What stands out on this face of the target, the septation protein SpoVG from Bacillota? A phenylalanine, set on a strand in a site that also holds many lysines and arginines. A binder here has to suit both greasy and charged neighbours.

Target, SpoVG: MNITDIRMRMSKDSSRNVLATASITIDDEFVVHDIKVISGSKGLFIGMPSRRGGKDNEYKDIAHPIKLETREHIQKLILDKYQTMLAEEQEA

Which binder is the starting point? A 91-residue minibinder, the first incumbent; the title passes to any variant predicted to bind better.

Starting binder: SNYYSYEDFIIEFLTKRGIDDFNLYEEDGYYWFVIYRPDSGGSSSSGGFTVLTFRVSERQLREIARRLRRRESVTINDVIRIIREVLREMQ

Folding the sequences together gives this model.
């Protein structure tokens, strides 16, 4: 599985812990939207698109990697893109 | 600033007990507890997993912390159970 494109929109509200939203394109064939870049208490991570489960306060990912190694790979690529865009904003 | 919070307690408590398969963040006036649960109870490094996210209030987060503090040992399934109990009991 190859990530062939990453698109990202940076949050304009510096008070939010959701820092950006992203999409990934897989093998130039399939896209996943609404991936979040999140500043958590343990550092930056990504949140896959999710929906409310059977209970009001429980959410379940609707599109996600099955294997942890795949999740870590996608996360690294997205967070690298985030850092690049952040650096570009500082240079502008 | 650096201060001790219920978030900080939960992070420290779980991490010291070898539980790293979670994230916690604040957004939209809630705390979001993200848990990466192994699907088969086997190896978490190469197997499948399910991501469970719980939206909790500050009061609920405080109660989760209180219940965790009483435990000498805890598994990821214990953490999930405690969260669900608090959510059910403290709407």

How does it meet that phenylalanine, F45 of the target? With N23, Y25 and V34, three side chains from its first two strands. Are these facts measured? No: structures and binding effects alike are computed estimates, and only experiments could confirm them.

Can you please tell me, is the N23T + R55K variant better, worse, or the same as the incumbent for binding SpoVG?

Prediction: Worse. The incumbent stays. Binder N23, on strand 1, rests against target F45; T23 keeps that contact and adds hydrogen bonds to target S41. Binder R55, on strand 3, hydrogen-bonds target N57 and lies near target R52, a like charge. K55 still pairs with N57 through its backbone and also touches Y59. Lysine has fewer hydrogen-bonding groups than arginine, which may matter here, but the two substitutions are not separated.

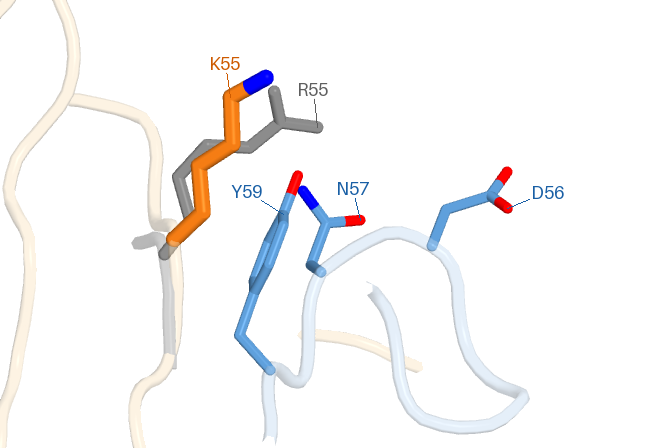
Close-up of R55K, with the old side chain in gray, the new one in orange and target residues D56, N57 and Y59 in blue. Throughout, dashed lines are the polar contacts of just the one model drawn; some don't hold up in repeat predictions, and the text doesn't count them.

When you have a moment, I would like to know how the F49Y + L52W variant compares with the incumbent in its affinity for the target.

Prediction: It matches the incumbent closely, so the incumbent stays. Binder F49, on strand 3, lies against target I66, K67, L68 and R71. Y49 keeps K67, L68 and R71 but loses I66, including a backbone pairing. Position 52 is marginal: leucine only grazes target Y59, and tryptophan only grazes E58. Tyrosine is still aromatic, which probably helps it hold much of the same surface.

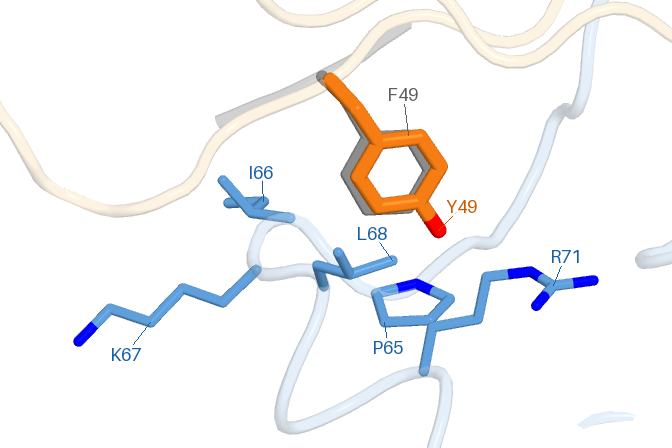
Close-up of F49Y, with target residues P65, I66, K67, L68 and R71.

What is the expected affinity change for the D28N + R84Y variant?

Prediction: A large decrease. The incumbent stays. Binder D28, in a loop, forms a salt bridge with target R16, and binder R84, on helix 3, forms one with target E58. Neither replacement has a steady contact with the target, and the binder settles in a different pose. Both substitutions remove a charge that had an opposite partner, a likely part of the loss, though which one matters more cannot be told.

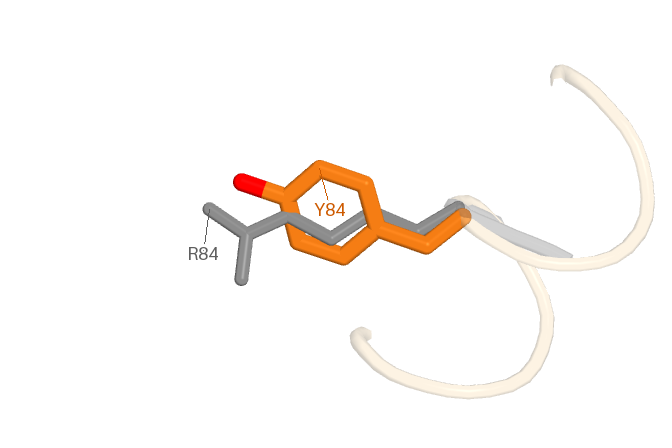
Close-up of R84Y, with the old binder laid onto the new pose and no target residue close enough to be drawn.

Assuming the Y4K + G48E variant were built, would it beat the incumbent at binding the target?

Prediction: Most likely, yes. It becomes the new incumbent. Binder position 4, in a loop near the start of the chain, has no steady target contact before or after. Glycine 48, in the loop before strand 3, just reaches target I66, while E48 lies properly against it. The neighbouring G47 also gains a backbone pairing with target L68. A likely reason is simple size: glutamate offers a side chain where glycine has none.

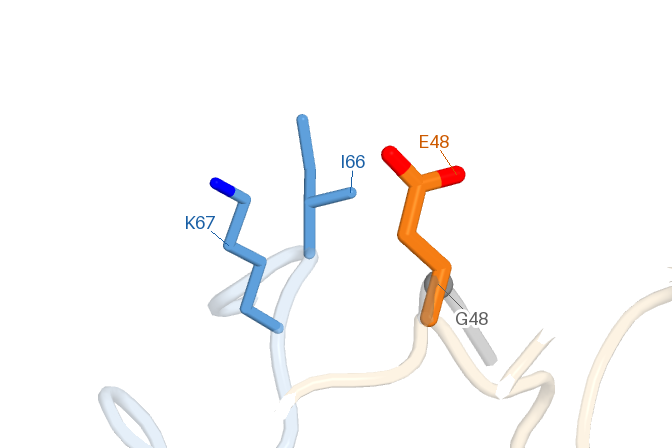
Close-up of G48E, with target residues I66 and K67.

Can you please tell me, is the I11F + Y25V + E27G + F49L variant better, worse, or the same as the incumbent for binding SpoVG?

Prediction: Much worse. The incumbent stays. On helix 1, F11 still covers target S41 and K42, as I11 does. On strand 1, V25 keeps Y25's contacts with I38 and F45 and adds N17. E27, however, has a salt bridge with target R16 and touches V18, and G27 has no steady contact at all. On strand 3, L49 keeps R71 but loses the side-chain contacts with I66, K67 and L68. The lost charge at 27 and lost aromatic ring at 49 are both plausible causes, not separable here.

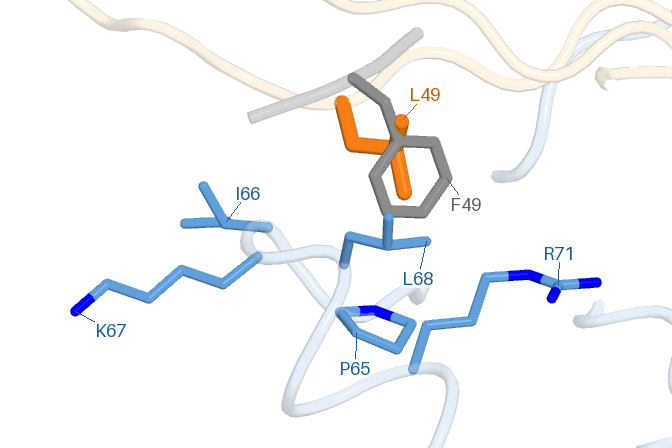
Close-up of F49L, with target residues P65, I66, K67, L68 and R71.

When you have a moment, I would like to know how the N23D + E26D + D28L + F54D variant compares with the incumbent in its affinity for the target.

Prediction: It falls far short of the incumbent, which stays. In the incumbent, N23 touches target F45, the backbone of E26 hydrogen-bonds N17, D28 comes only slightly near R16, and F54, on strand 3, lies against E58. For the variant, the model cannot place the binder reliably, so no new contacts can be read. F54D does put a negative charge where the nearby target residue is also negative, which may contribute, but four substitutions share the result.

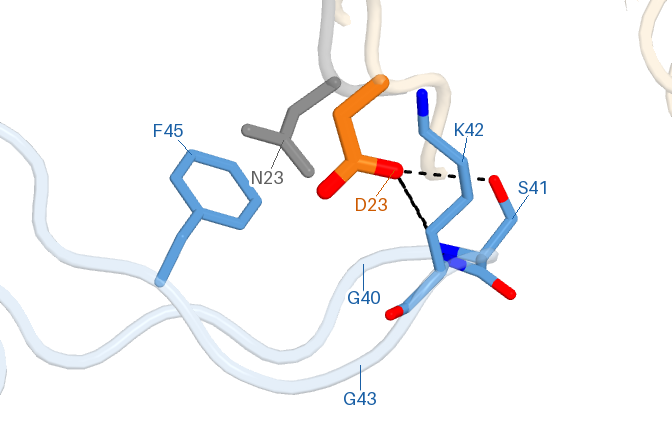
Close-up of N23D, with target residues G40, S41, K42, G43 and F45.

What is the expected affinity change for the Y36L + F49Y variant?

Prediction: An increase. This is the new incumbent. Binder Y36, on strand 2, touches target R71 and hydrogen-bonds it; L36 gives up that bond but reaches L68 as well as R71. Y49 keeps all four neighbours of F49 (I66, K67, L68 and R71) and adds a hydrogen bond to the backbone of P65. Elsewhere, T15 gains a bond to K42 while E7 loses one to S41. Tyrosine probably suits position 49 because it is both aromatic and polar, though Y36L arrives with it.

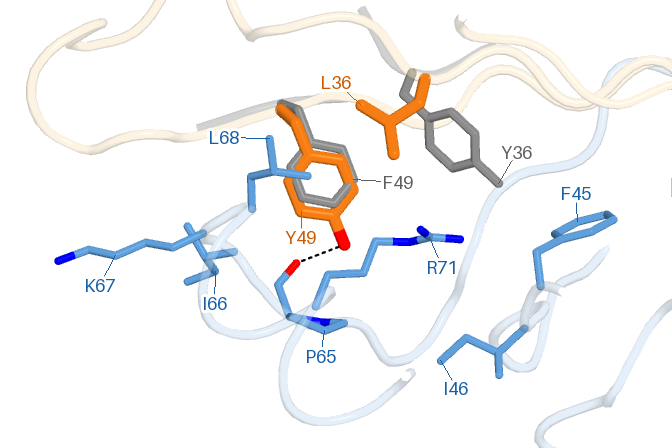
Close-up of F49Y and Y36L, with target residues F45, I46, P65, I66, K67, L68 and R71.

Assuming the T15V + R88S variant were built, would it beat the incumbent at binding the target?

Prediction: Probably not; it would fall short. The incumbent stays. Binder T15, on helix 1, hydrogen-bonds target K42, and V15 has no steady contact. R88, on helix 3, comes only slightly near target D56, and S88 loses even that. Valine has no polar group to offer a lysine, a likely reason, though the loss of R88's charge could also count.

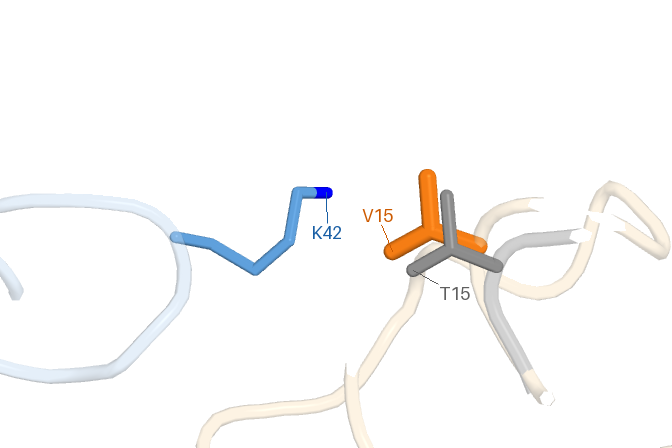
Close-up of T15V, with target residue K42.

Can you please tell me, is the N23I + L36Y variant better, worse, or the same as the incumbent for binding SpoVG?

Prediction: Much worse. The incumbent stays. N23 now touches target G40, K42 and F45, and its side chain hydrogen-bonds the backbone of S41 and K42. I23 keeps G40 and F45 but none of the hydrogen bonds, as expected of a purely greasy side chain. L36Y brings back the bond to R71 and loses the contact with L68. Contacts made by T15 and V34 also disappear, so the drop has no single owner.

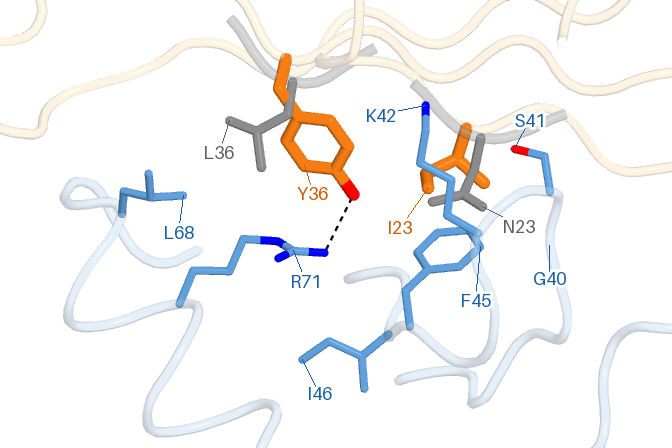
Close-up of N23I and L36Y, with target residues G40, S41, K42, F45, I46, L68 and R71.

When you have a moment, I would like to know how the Y25F + E27D variant compares with the incumbent in its affinity for the target.

Prediction: It matches the incumbent closely, and the incumbent stays. Both residues sit on strand 1. F25 keeps all of Y25's neighbours: target N17, I38 and F45. D27 keeps the salt bridge with R16 and the contact with V18, but loses E27's hydrogen bonds to the backbone of N17 and V18. Aspartate carries the same negative charge as glutamate, which probably preserves what R16 needs.

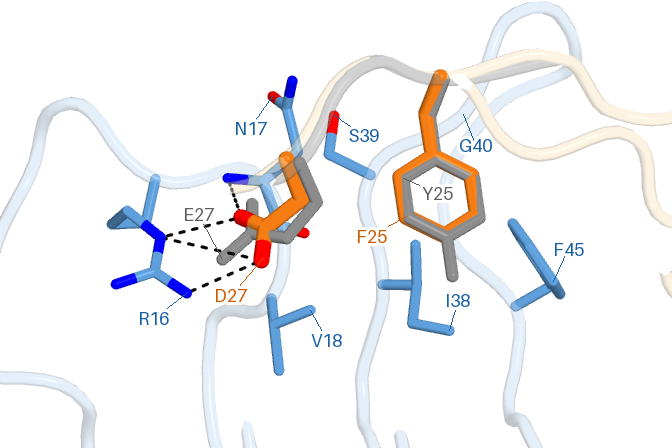
Close-up of Y25F and E27D, with target residues R16, N17, V18, I38, S39, G40 and F45.

What is the expected affinity change for the D20N + L24M + E27L + V34I variant?

Prediction: A large decrease. The incumbent stays. Binder D20, in the loop before strand 1, forms a salt bridge with target K42; N20 has only a backbone hydrogen bond there. L27 still touches R16 and V18 but cannot pair with R16's charge. M24 keeps one backbone pairing with S41, and I34 still meets F45. Losing two negative charges that face positive residues is the likeliest reason, with the share of each unknown.

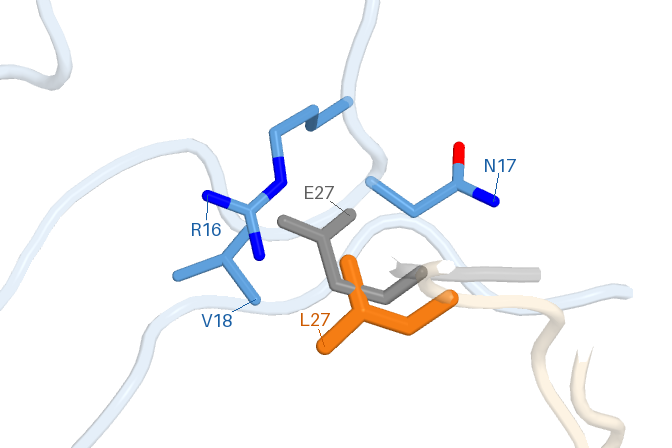
Close-up of E27L, with target residues R16, N17 and V18.

Assuming the I11S + G47D variant were built, would it beat the incumbent at binding the target?

Prediction: Probably not; they'd be even. The incumbent stays. I11, on helix 1, rests against target S41, while S11 is in only marginal touch with S41 and K42. In the loop before strand 3, D47 keeps G47's backbone pairing with target L68, although its charge now lies close to E69, also negative. That pairing belongs to the backbone, which may be why it survives the new side chain.

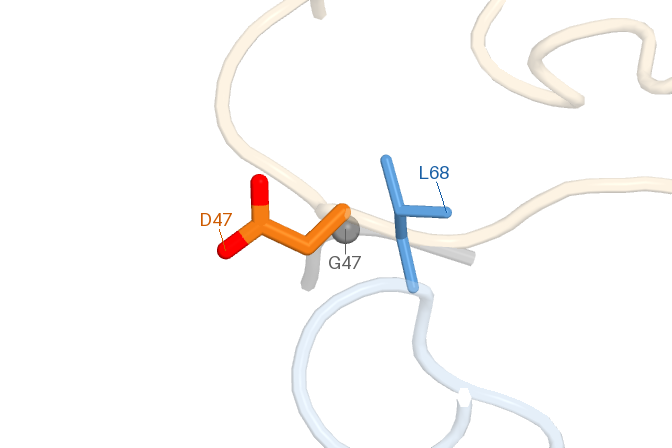
Close-up of G47D, with target residue L68.

Can you please tell me, is the D20K + E27D + G42E + S46T variant better, worse, or the same as the incumbent for binding SpoVG?

Prediction: Worse. The incumbent stays. K20 swaps D20's salt bridge with target K42 for a backbone hydrogen bond. D27 keeps the salt bridge with R16 and a bond to the backbone of N17, but loses V18. Position 42 has no steady contact either way, and position 46 only skims K67. Placing a lysine near K42 sets like charges together, a plausible cause that this mixture cannot prove.

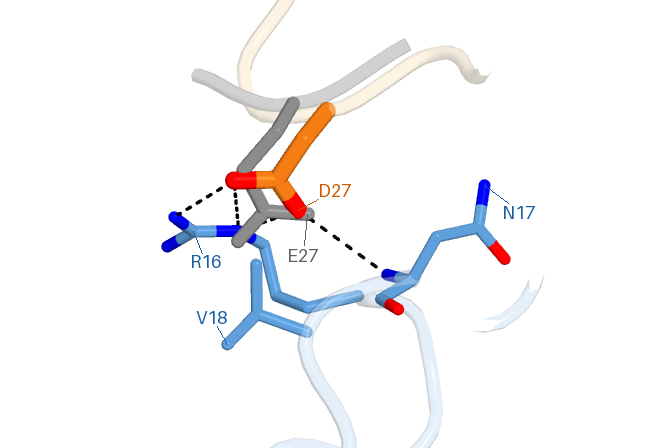
Close-up of E27D, with target residues R16, N17 and V18.

When you have a moment, I would like to know how the F22L + L87Q variant compares with the incumbent in its affinity for the target.

Prediction: It matches the incumbent closely, so the incumbent stays. F22, on strand 1, lies against target K42, and the smaller L22 has only a slight touch with S41 and K42. On helix 3, Q87 keeps L87's contact with target N57 and adds a hydrogen bond to its backbone. Glutamine's polar end may offset what the smaller leucine gives up, but the pair is not tested apart.

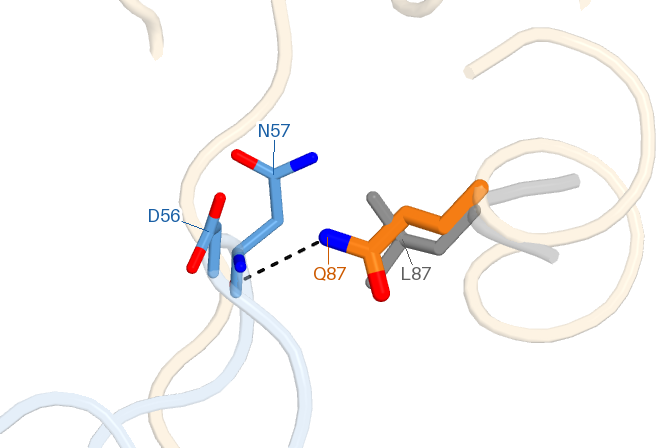
Close-up of L87Q, with target residues D56 and N57.

What is the expected affinity change for the D20Y + V34I + G47A + Q91F variant?

Prediction: A large decrease. The incumbent stays. Y20 loses the salt bridge with target K42 and keeps only a backbone hydrogen bond to it. I34 still meets F45, A47 still pairs with L68, and F91, at the chain's end, loses a faint touch with K55 and D56. Tyrosine lacks aspartate's charge, which may account for part of the loss; the contacts do not explain its full size.

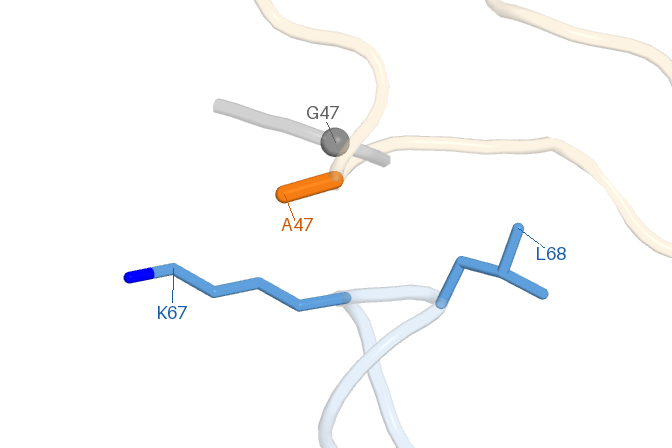
Close-up of G47A, with target residues K67 and L68.

Assuming the T15E + D21N + E26H + V51P variant were built, would it beat the incumbent at binding the target?

Prediction: Most likely, yes. It is the new incumbent. On helix 1, E15 replaces T15's hydrogen bond to target K42 with a salt bridge. Position 21, in a loop, has no steady contact before or after, and H26 keeps the backbone bond to N17. On strand 3, V51 has only slight contact with D61 and R71, while P51 sits against D61 and H64. D20's salt bridge with K42 gives way to a backbone bond. The opposite charges of E15 and K42 offer a likely reason, but V51P may help too.

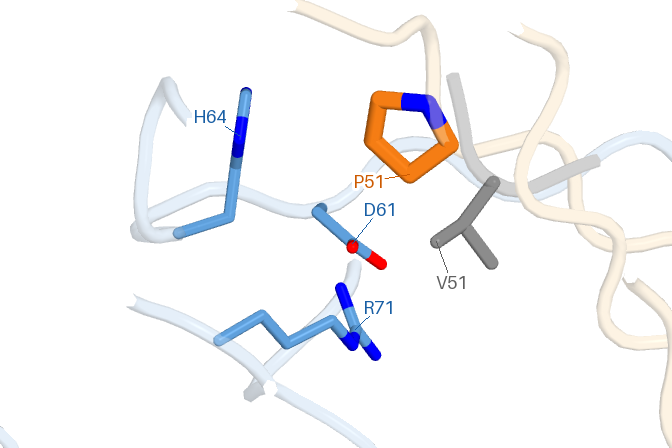
Close-up of V51P, with target residues D61, H64 and R71.

Can you please tell me, is the N23F + L36F + E48K + R55L variant better, worse, or the same as the incumbent for binding SpoVG?

Prediction: Worse. The incumbent stays. F23 keeps target F45 and adds K42, F36 still touches R71, and K48 still lies against I66. L55 holds N57 through its backbone and keeps Y59, but its side chain can no longer hydrogen-bond N57. That lost polar group may cost something; otherwise the contacts are largely kept and do not explain the drop.

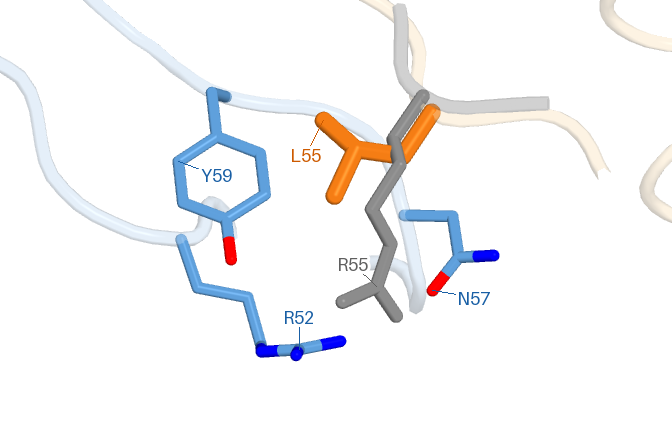
Close-up of R55L, with target residues R52, N57 and Y59.

When you have a moment, I would like to know how the N23D + L24V variant compares with the incumbent in its affinity for the target.

Prediction: It matches the incumbent closely, and the incumbent stays. D23 keeps N23's contact with target F45. V24 keeps L24's backbone pairing with S41, which does not depend on the side chain. I11 loses its touch with S41. Aspartate and asparagine are similar in size, which probably helps the swap pass quietly.

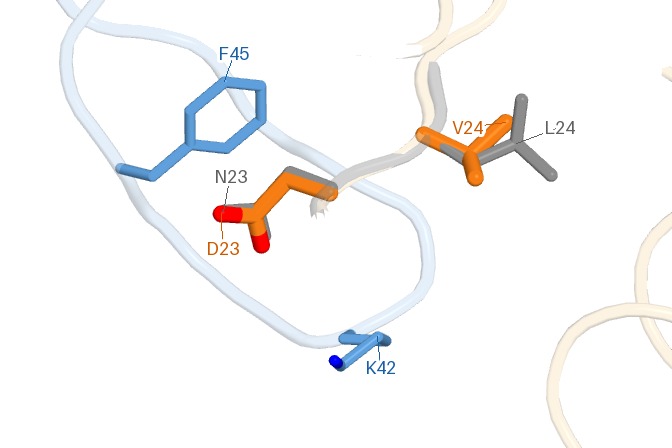
Close-up of L24V and N23D, with target residues K42 and F45.

What is the expected affinity change for the E7L + Y49K variant?

Prediction: A large decrease. The incumbent stays. E7, on helix 1, hydrogen-bonds target S41, and L7 has no steady contact. Y49 touches P65, I66, K67, L68 and R71 and hydrogen-bonds both R71 and the backbone of P65; K49 only brushes P65 and I66. Lysine brings a positive charge to a spot beside K67 and R71 and gives up the ring, a likely reason, though E7L may share the blame.

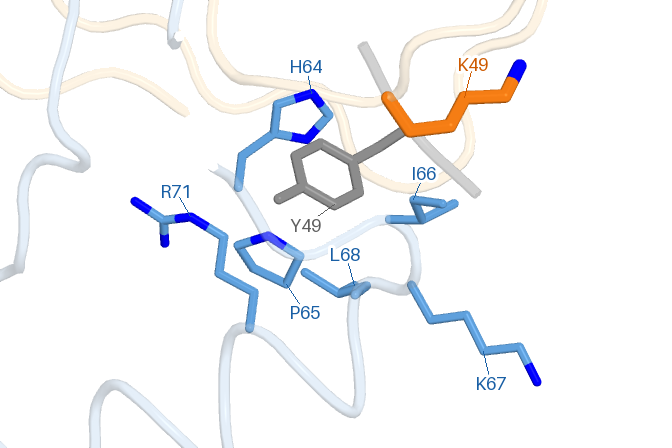
Close-up of Y49K, with target residues H64, P65, I66, K67, L68 and R71.

Which design finishes as the best? The incumbent that gained T15E + D21N + E26H + V51P, built on Y4K + G48E and then Y36L + F49Y. It is predicted to bind far better than the starting binder, and its modelled interface is confident.

Final binder: SNYKSYEDFIIEFLEKRGIDNFNLYHEDGYYWFVILRPDSGGSSSSGEYTPLTFRVSERQLREIARRLRRRESVTINDVIRIIREVLREMQ

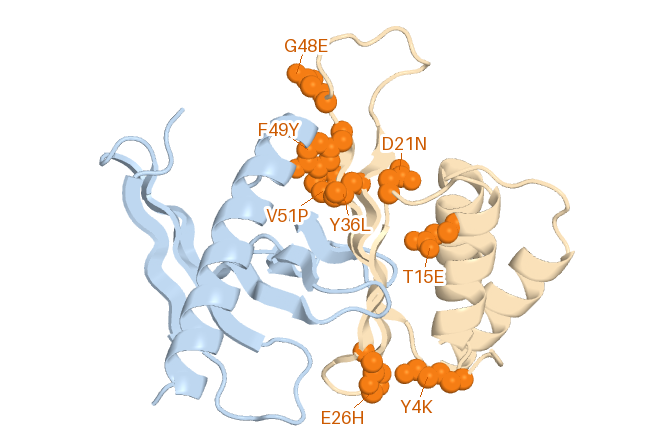
The whole final complex, with the target in pale blue, the binder in pale orange and the side chains that differ from the start as orange spheres.

So what does this target want from a binder? The predictions favor an aromatic side chain at binder position 49, against I66, K67, L68 and R71. Tyrosine is in the best design, while leucine and lysine appear only in variants that fall far behind, always with other substitutions.

Where does negative charge belong? At position 27, facing R16: aspartate can stand in for glutamate in one variant, while glycine and leucine appear only in much weaker ones. Near K42, glutamate at 15 is part of a gain and valine part of a loss. Aspartate at 20 gives way to asparagine, lysine or tyrosine only in losing mixtures, though its own salt bridge is gone from the final design.

What about the remaining contacts? Leucine at 36 is favored over tyrosine or phenylalanine, and arginine at 55 over lysine or leucine, each with doubt because the substitutions came in company. At 23, asparagine remains the safe choice; aspartate holds even in one pair but sits in one failed mixture. Y25 and V34 complete the cover over F45, and phenylalanine can replace Y25 without predicted harm in one pair. At 47 and 24, the backbone does the pairing, yet not every side chain there has a good result.

What should be avoided? Greasy side chains in place of charges that face R16 or K42, positive charge beside K67 and R71, and the loss of R84 opposite E58 or D28 near R16. These are leanings drawn from grouped substitutions, best tested one at a time.